Researcher: The target is a DUF4189 domain-containing protein from Lysobacter: MKHLSKRSALAPLLLAAALFAPAASAEPHTNFVYGSGAWADETTATVIAINQAITVCQQSGGSVLFGYTVVARQFIHPNWGITVAIRCQYP

The starting nanobody, numbered sequentially, is: QVQLVESGGGLVQAGGSLRLSCAASGFTFSTNVVAWFRRAPGKEREFVAAILRILGEIFYTDSVKGRFTISRDHAKNTVSLQMNSLRPEDTAVYYCATPLGFSGFGYWGQGTRVTVSA

The predicted pose of the binder on its target:
Amino acid sequence: MKHLSKRSALAPLLLAAALFAPAASAEPHTNFVYGSGAWADETTATVIAINQAITVCQQSGGSVLFGYTVVARQFIHPNWGITVAIRCQYP
Amino acid sequence: QVQLVESGGGLVQAGGSLRLSCAASGFTFSTNVVAWFRRAPGKEREFVAAILRILGEIFYTDSVKGRFTISRDHAKNTVSLQMNSLRPEDTAVYYCATPLGFSGFGYWGQGTRVTVSA
């Protein structure tokens, strides 16, 4: 039996290709999302900034990952201005 | 519509303890943050503590660290502030607050009075 290609090798290849096709289904990816806060004390400004970043992540359809990083801080009387980054994971 | 109700204030001697509670109605605490602020007579409101629901991060102002504990009560959907080793300078009206959109804290309770006598 020399031409097992008669077993419809194209059909198995088509099935394999079909199994390959879903590779474009949603894969998770992570972006930084930023938030800013302004308040008289630095800690409150930081909390506001974190909440804004979380809100942006959730409203864009993402899920917040652990942790935040302060990426900017300034005191412009009478307020602190704080910007934070968080990681936002998208499906 | 969001409504915040504080409870648990009162008169206490220095060295005593009180537990404040903050309950929300009108929606769940869908925002990440619940914070406590206080206003002493003749002063501006100052930050006391915050708990971030999603990240679990907790923040305290320096003067209350080690004495105050903020926590969530999962069964009651409330946030509490356990205040130990109270001092006369802790005398204030205590407010719980949550963010309103992107503008910082916009939802506030009416406050609960704490008086610490020497």

Modeller: All structures and outcomes here are computed predictions, untested by experiment.

Researcher: Binder L55, in CDR2, rests against target I54 and V64; S103, in CDR3, has no stable contact. Is L55G+S103G predicted to be the better binder?

Modeller: No, predicted far worse, with no reliable binding pose. Adding both glycines may loosen the loops, but neither can be blamed individually.

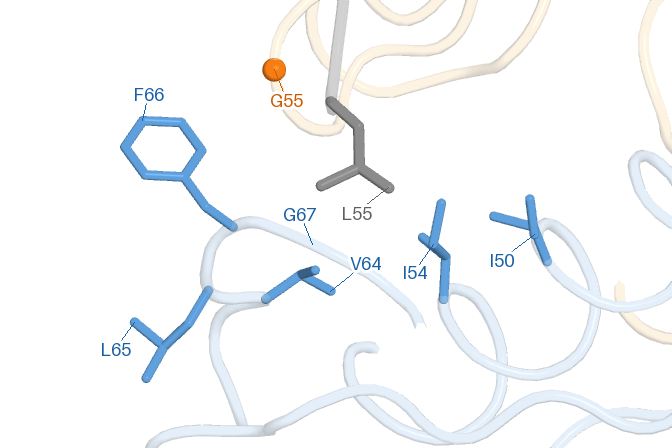
L55G near target I54 and V64, with the old side chain gray, the new orange and target residues blue. Each close-up shows one of several predicted models, with close polar atoms joined by dashes; only those that persist from model to model count as bonds in the text.

Researcher: Binder G101 grazes target N51, and F105 lies against target T44 and I48. True or false: L55M+G101R+F105N would outperform the starting design.

Modeller: False, it is predicted to underperform badly and cannot be placed confidently. Polar asparagine may cover target I48 poorly, though the other swaps could contribute.

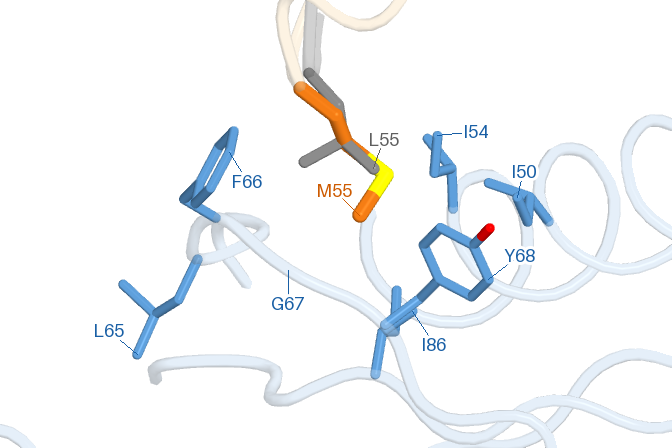
L55M near target I50, I54 and F66.

Researcher: Binder N32, in CDR1, brushes target N51 and I54, while P99 sits against that N51. Does N32Y+P99V improve complementarity?

Modeller: No, predicted binding worsens. Valine keeps the contact with target N51, but tyrosine finds no steady partner, making it the likelier cause.

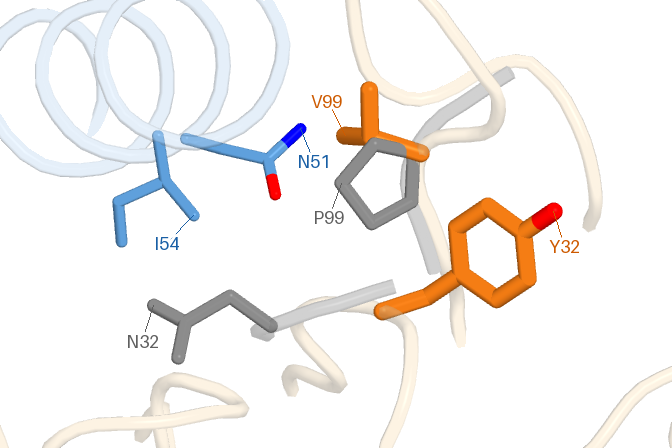
N32Y+P99V near target N51 and I54.

Researcher: In CDR2, A50 meets target V47, I54 meets target I54 and V64, E57 skims target Y68, and F59 spans target T43, V47, I50 and Y68. Does A50P+I54L+E57D+F59L strengthen or weaken the complex?

Modeller: It greatly weakens the modelled complex, leaving the pose uncertain. Proline may distort the backbone, and leucine may cover less than the ring.

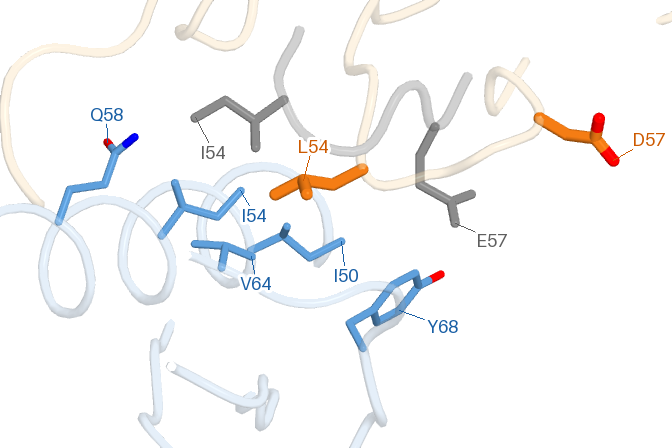
I54L+E57D, overlaid on the earlier pose, near target I54, V64 and Y68.

Researcher: Binder F102 covers target Q52, T55 and V56. Changing it alongside F59, P99 and G101, what would you anticipate from F59W+P99T+G101H+F102T?

Modeller: A decline in predicted binding. Binder T99 hydrogen-bonds to target N51, but T102 only grazes it, H101 has no stable partner, and W59 loses target Y68. Reduced coverage probably outweighs the new bond.

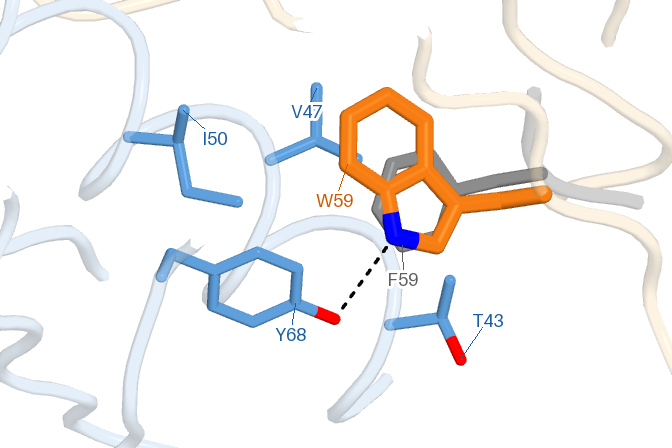
F59W near target T43, V47, I50 and Y68.

Researcher: Binder V33 touches target V47 and shares target N51 with P99; G104 brushes target I48. Is V33S+P99T+G104M predicted to bind better?

Modeller: No, predicted far worse, without a dependable pose. Serine may give up useful nonpolar contact with the target helix, though its effect isn't isolated.

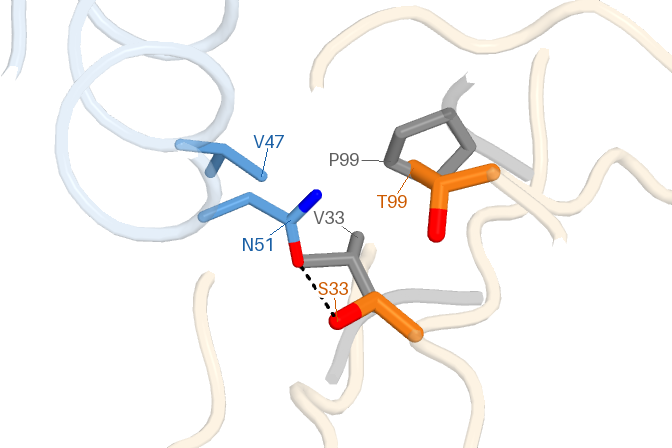
V33S+P99T near target V47 and N51.

Researcher: Binder I54, F59, F102 and G104 reach target residues including V64, I50, T55 and I48, respectively. True or false: I54T+F59I+F102I+G104F would outperform the starting design.

Modeller: False, it is expected to fall far short. No convincing pose emerges, so losing the broad ring of binder F59 is only one possible cause.

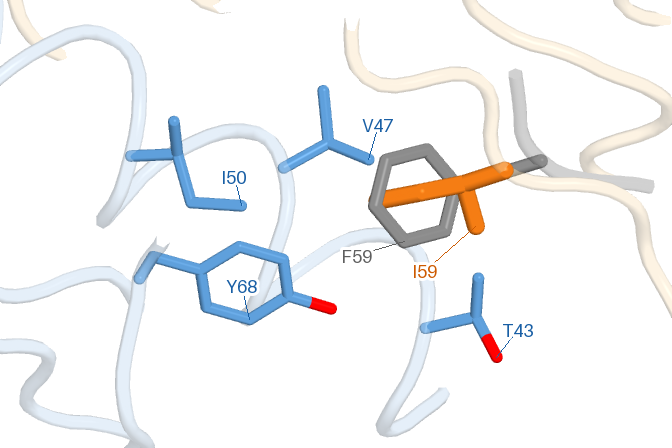
F59I near target T43, V47, I50 and Y68.

Researcher: Binder L52 leans on target I50. Changing it together with A50, L55 and G104, does A50V+L52I+L55F+G104I improve complementarity?

Modeller: No, computed binding worsens sharply, and placement becomes unreliable. The added bulk and branching may crowd the interface.

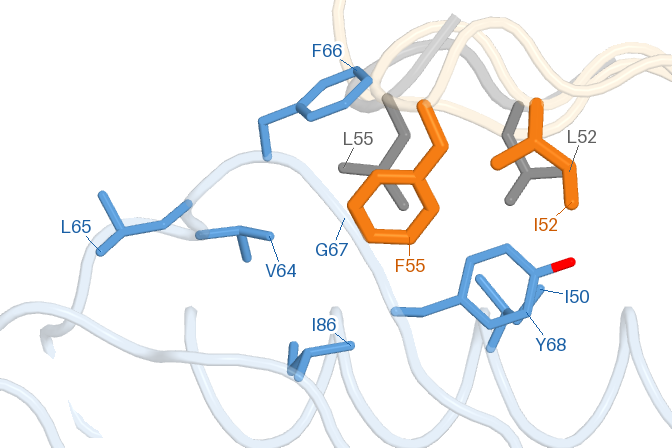
L55F+L52I near target I50, V64 and F66.

Researcher: Binder G56 has no steady partner, while L55, P99 and G104 retain their original contacts. Does L55G+G56D+P99L+G104D strengthen or weaken the complex?

Modeller: Neither, in the prediction, so the starting design stays. Binder G55 only grazes target F66 and the aspartates touch little, but L99 adds target I48 and R53 hydrogen-bonds to target T55. These gains may offset the lost packing.

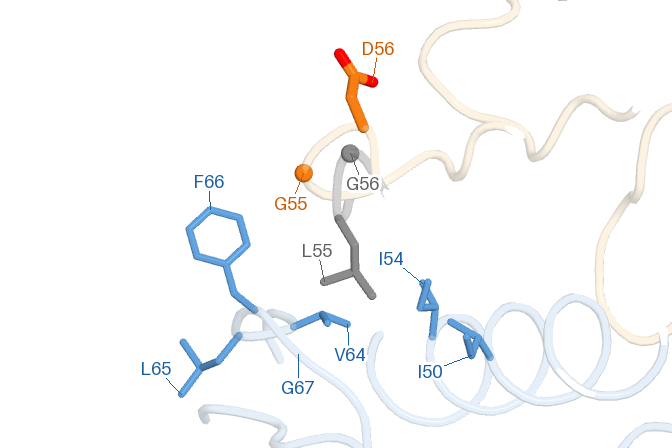
L55G+G56D near target I54, V64 and F66.

Researcher: Binder L52 touches target I50, and F102 covers target Q52, T55 and V56. What would you anticipate from L52F+F102L?

Modeller: A large predicted improvement, making this the best design so far. Binder F52 spreads across target V47, I50, N51 and I54. Binder L102 meets target Q52 and T55, with a backbone hydrogen bond to the former. The flat ring plausibly suits this largely hydrophobic helix face, but the swaps share the credit.

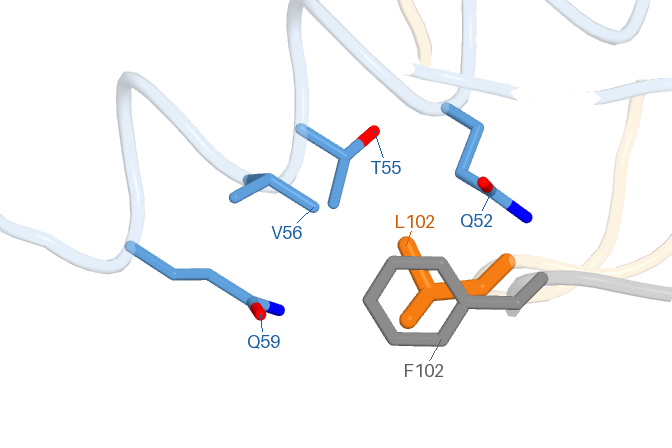
F102L near target Q52, T55 and V56.

Researcher: Alongside those new contacts, binder S103 and G104 both skim target I48. True or false: F52L+L102F+S103R+G104T would outperform the best design so far.

Modeller: False, it is predicted to underperform greatly. Binder L52 reaches only target V47 and I50, F102 lacks the hydrogen bond, and R103 and T104 make only glancing contact. Undoing the previous pair probably explains much of this.

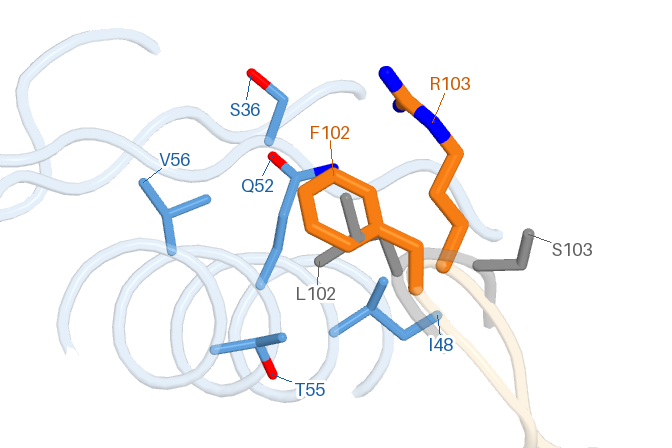
L102F+S103R near target I48, Q52 and T55.

Researcher: Binder P99 rests on target N51, and G104 brushes target I48. Is P99V+G104S predicted to be the better binder?

Modeller: No, predicted comparable, so it isn't kept. Valine preserves the contact, serine grazes target W39 and I48, and binder G101 gains a backbone hydrogen bond to target T55. These modest changes seem tolerated.

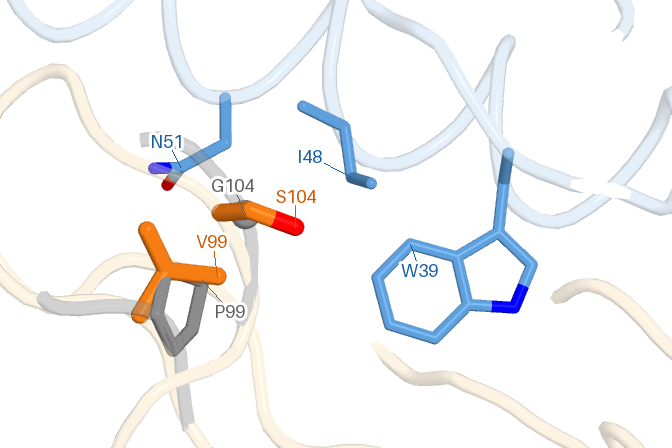
P99V+G104S near target W39, I48 and N51.

Researcher: Binder F52 covers the helix face, I54 meets target V64, and S103 skims target I48. Does F52W+I54N+S103D improve complementarity?

Modeller: No, predicted binding is much worse, with no trustworthy pose. Tryptophan may be too large, or the polar replacements may suit their nonpolar neighbours poorly.

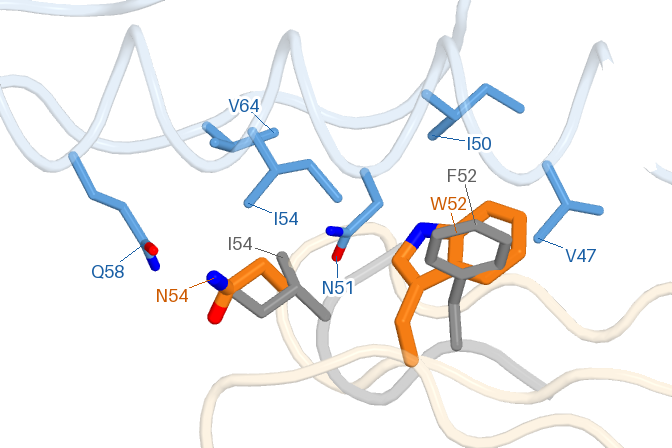
F52W+I54N near target V47, I50, I54 and V64.

Researcher: Binder L55 now touches target I54, V64 and F66, and E57 rests on target Y68. With F52 and L102 also changing on the helix, does F52I+L55F+E57R+L102I strengthen or weaken the complex?

Modeller: It weakens the predicted complex. Binder F55 spreads further along the target loop, but I52 keeps only target I50, R57 merely brushes target Y68, and I102 retains just the hydrogen bond. Extra loop contact apparently cannot replace helix packing.

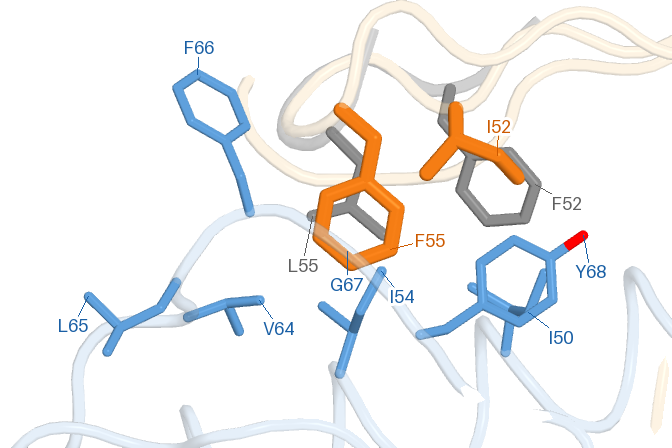
L55F+F52I near target I50, I54, F66 and Y68.

Researcher: Binder S30 and I58 lack stable contacts, unlike L55 on target I54, V64 and F66. What would you anticipate from S30R+L55D+I58T?

Modeller: Essentially no predicted change, so it isn't kept. Binder D55 holds only target F66, while R30 and T58 find no partner. Binder I54 picks up target I54, perhaps compensating.

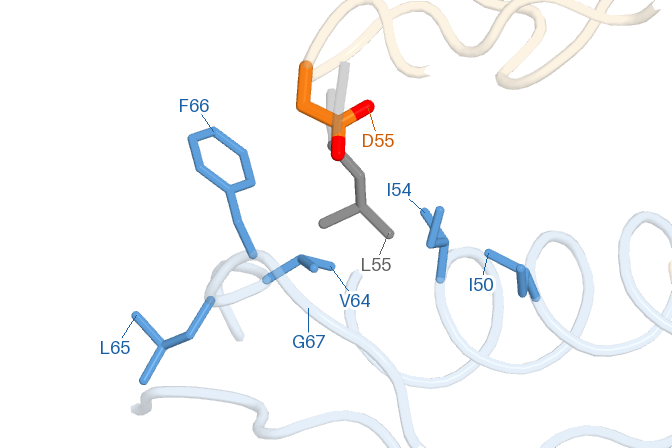
L55D near target I54, V64 and F66.

Researcher: Binder T28 and T31 make no steady contact; S103 and G104 graze target I48. Is T28I+T31I+S103G+G104S predicted to bind better?

Modeller: Yes, predicted better, and it becomes the best design so far. The isoleucines find no partner, binder S104 adds a light touch on target W39, and binder I54 loses target V64. The contacts don't explain the gain.

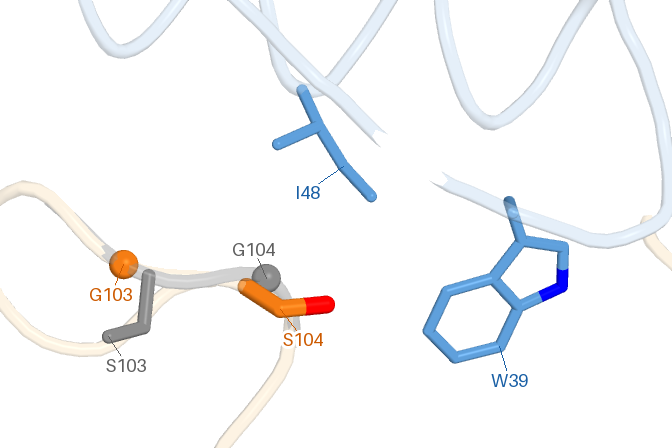
G104S+S103G near target W39 and I48.

Researcher: Binder N32 now meets target I54 and hydrogen-bonds to target Q58, while F52, F59 and L102 line the helix. True or false: N32F+F52W+F59S+L102F would outperform the best design so far.

Modeller: False, it is predicted to do far worse, with no credible pose. Enlarging one central ring while removing another probably spoils the fit, and phenylalanine lacks asparagine's hydrogen-bonding side chain.

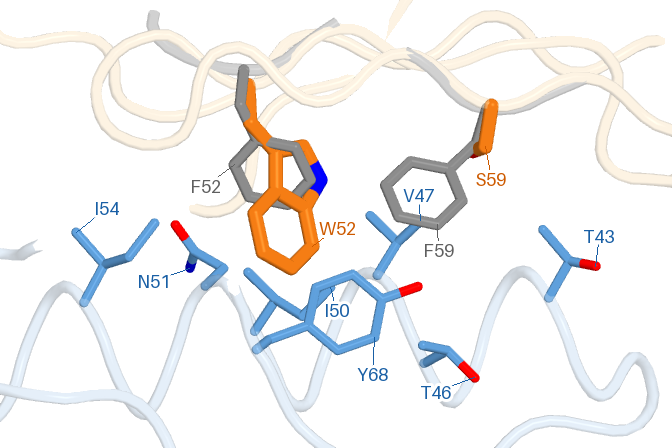
F52W+F59S, overlaid on the earlier pose, near target V47, I50, I54 and Y68.

Researcher: Binder E57 now only brushes target Y68; S30 and G106 have no steady partners. Does S30R+E57K+G106N improve complementarity?

Modeller: Yes, predicted binding improves, and these swaps carry forward. Binder K57 lies against target Y68, while R30 and N106 remain unengaged. Backbone hydrogen bonds appear from binder P99 and G101 to target N51, and from G101 to target T55. Lysine's long chain may suit the aromatic ring, and CDR3 may settle better, but no swap is isolated.

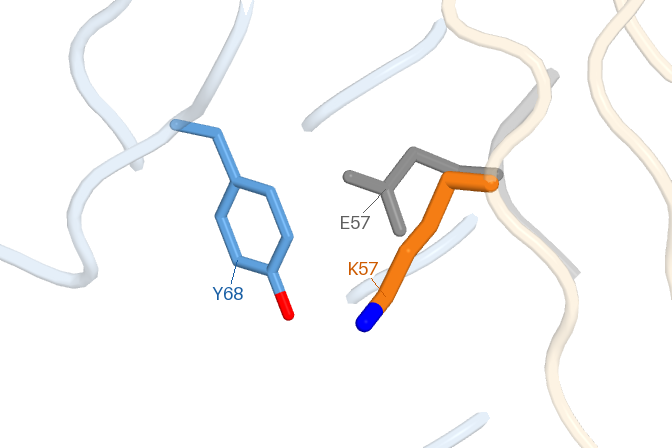
E57K near target Y68.

Researcher: Binder P99 holds target N51, S104 skims target A38, W39 and I48, and F105 covers target T44, V47 and I48. Does P99L+S104G+F105Y strengthen or weaken the complex?

Modeller: It greatly weakens the modelled complex. Binder L99 adds target I48, but Y105 keeps only that residue, G104 just grazes it, and the backbone bonds from positions 99 and 101 vanish. The added hydroxyl or greater flexibility may shift CDR3.

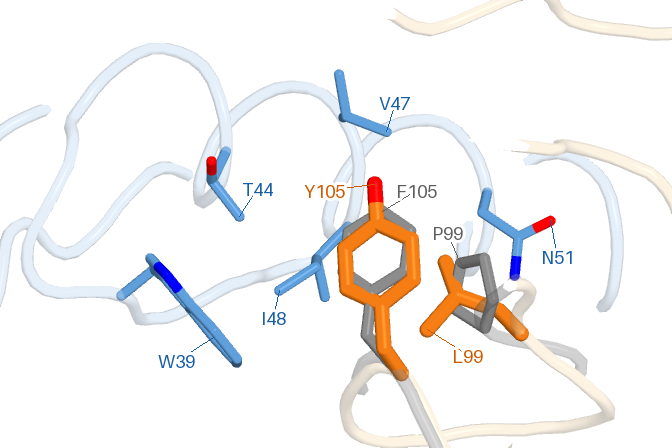
F105Y+P99L near target T44, V47, I48 and N51.

Researcher: Which design is best overall?

Modeller: The one carrying T28I+S30R+T31I+L52F+E57K+F102L+S103G+G104S+G106N, predicted to bind far better than the start, with a confidently modelled interface: QVQLVESGGGLVQAGGSLRLSCAASGFIFRINVVAWFRRAPGKEREFVAAIFRILGKIFYTDSVKGRFTISRDHAKNTVSLQMNSLRPEDTAVYYCATPLGLGSFNYWGQGTRVTVSA

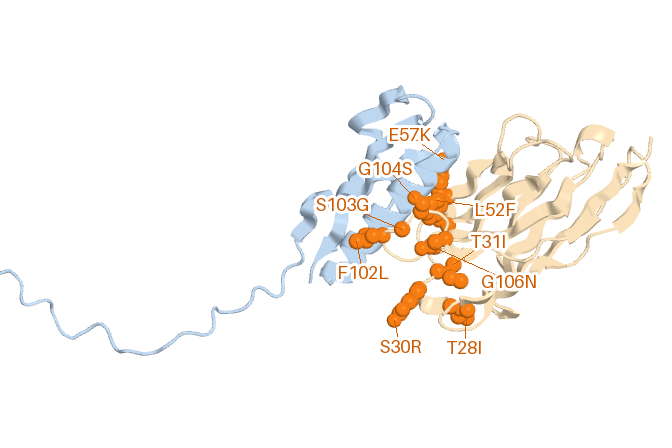
The final complex, with the target pale blue, the binder pale orange and side chains that differ from the start as orange spheres.

Researcher: What does this target want from a binder?

Modeller: The predictions favor hydrophobic coverage of the target helix around V47, I48, I50 and I54. Phenylalanines at binder positions 52, 59 and 105 supply much of it, supported by the small V33 and A50, with framework F37 and F47 near the helix's start. They also favor leucine at binder 102 and a CDR3 backbone able to hydrogen-bond to target N51, Q52 and T55. At the edges, binder N32 bonds to target Q58 and K57 rests on target Y68, while binder 55 can tolerate losing its leucine.

The predictions disfavor designs that shrink, enlarge or add polarity to the three central rings, or put bulky hydrophobic residues at binder 104. Because the swaps come in groups, each single-position preference remains an inference.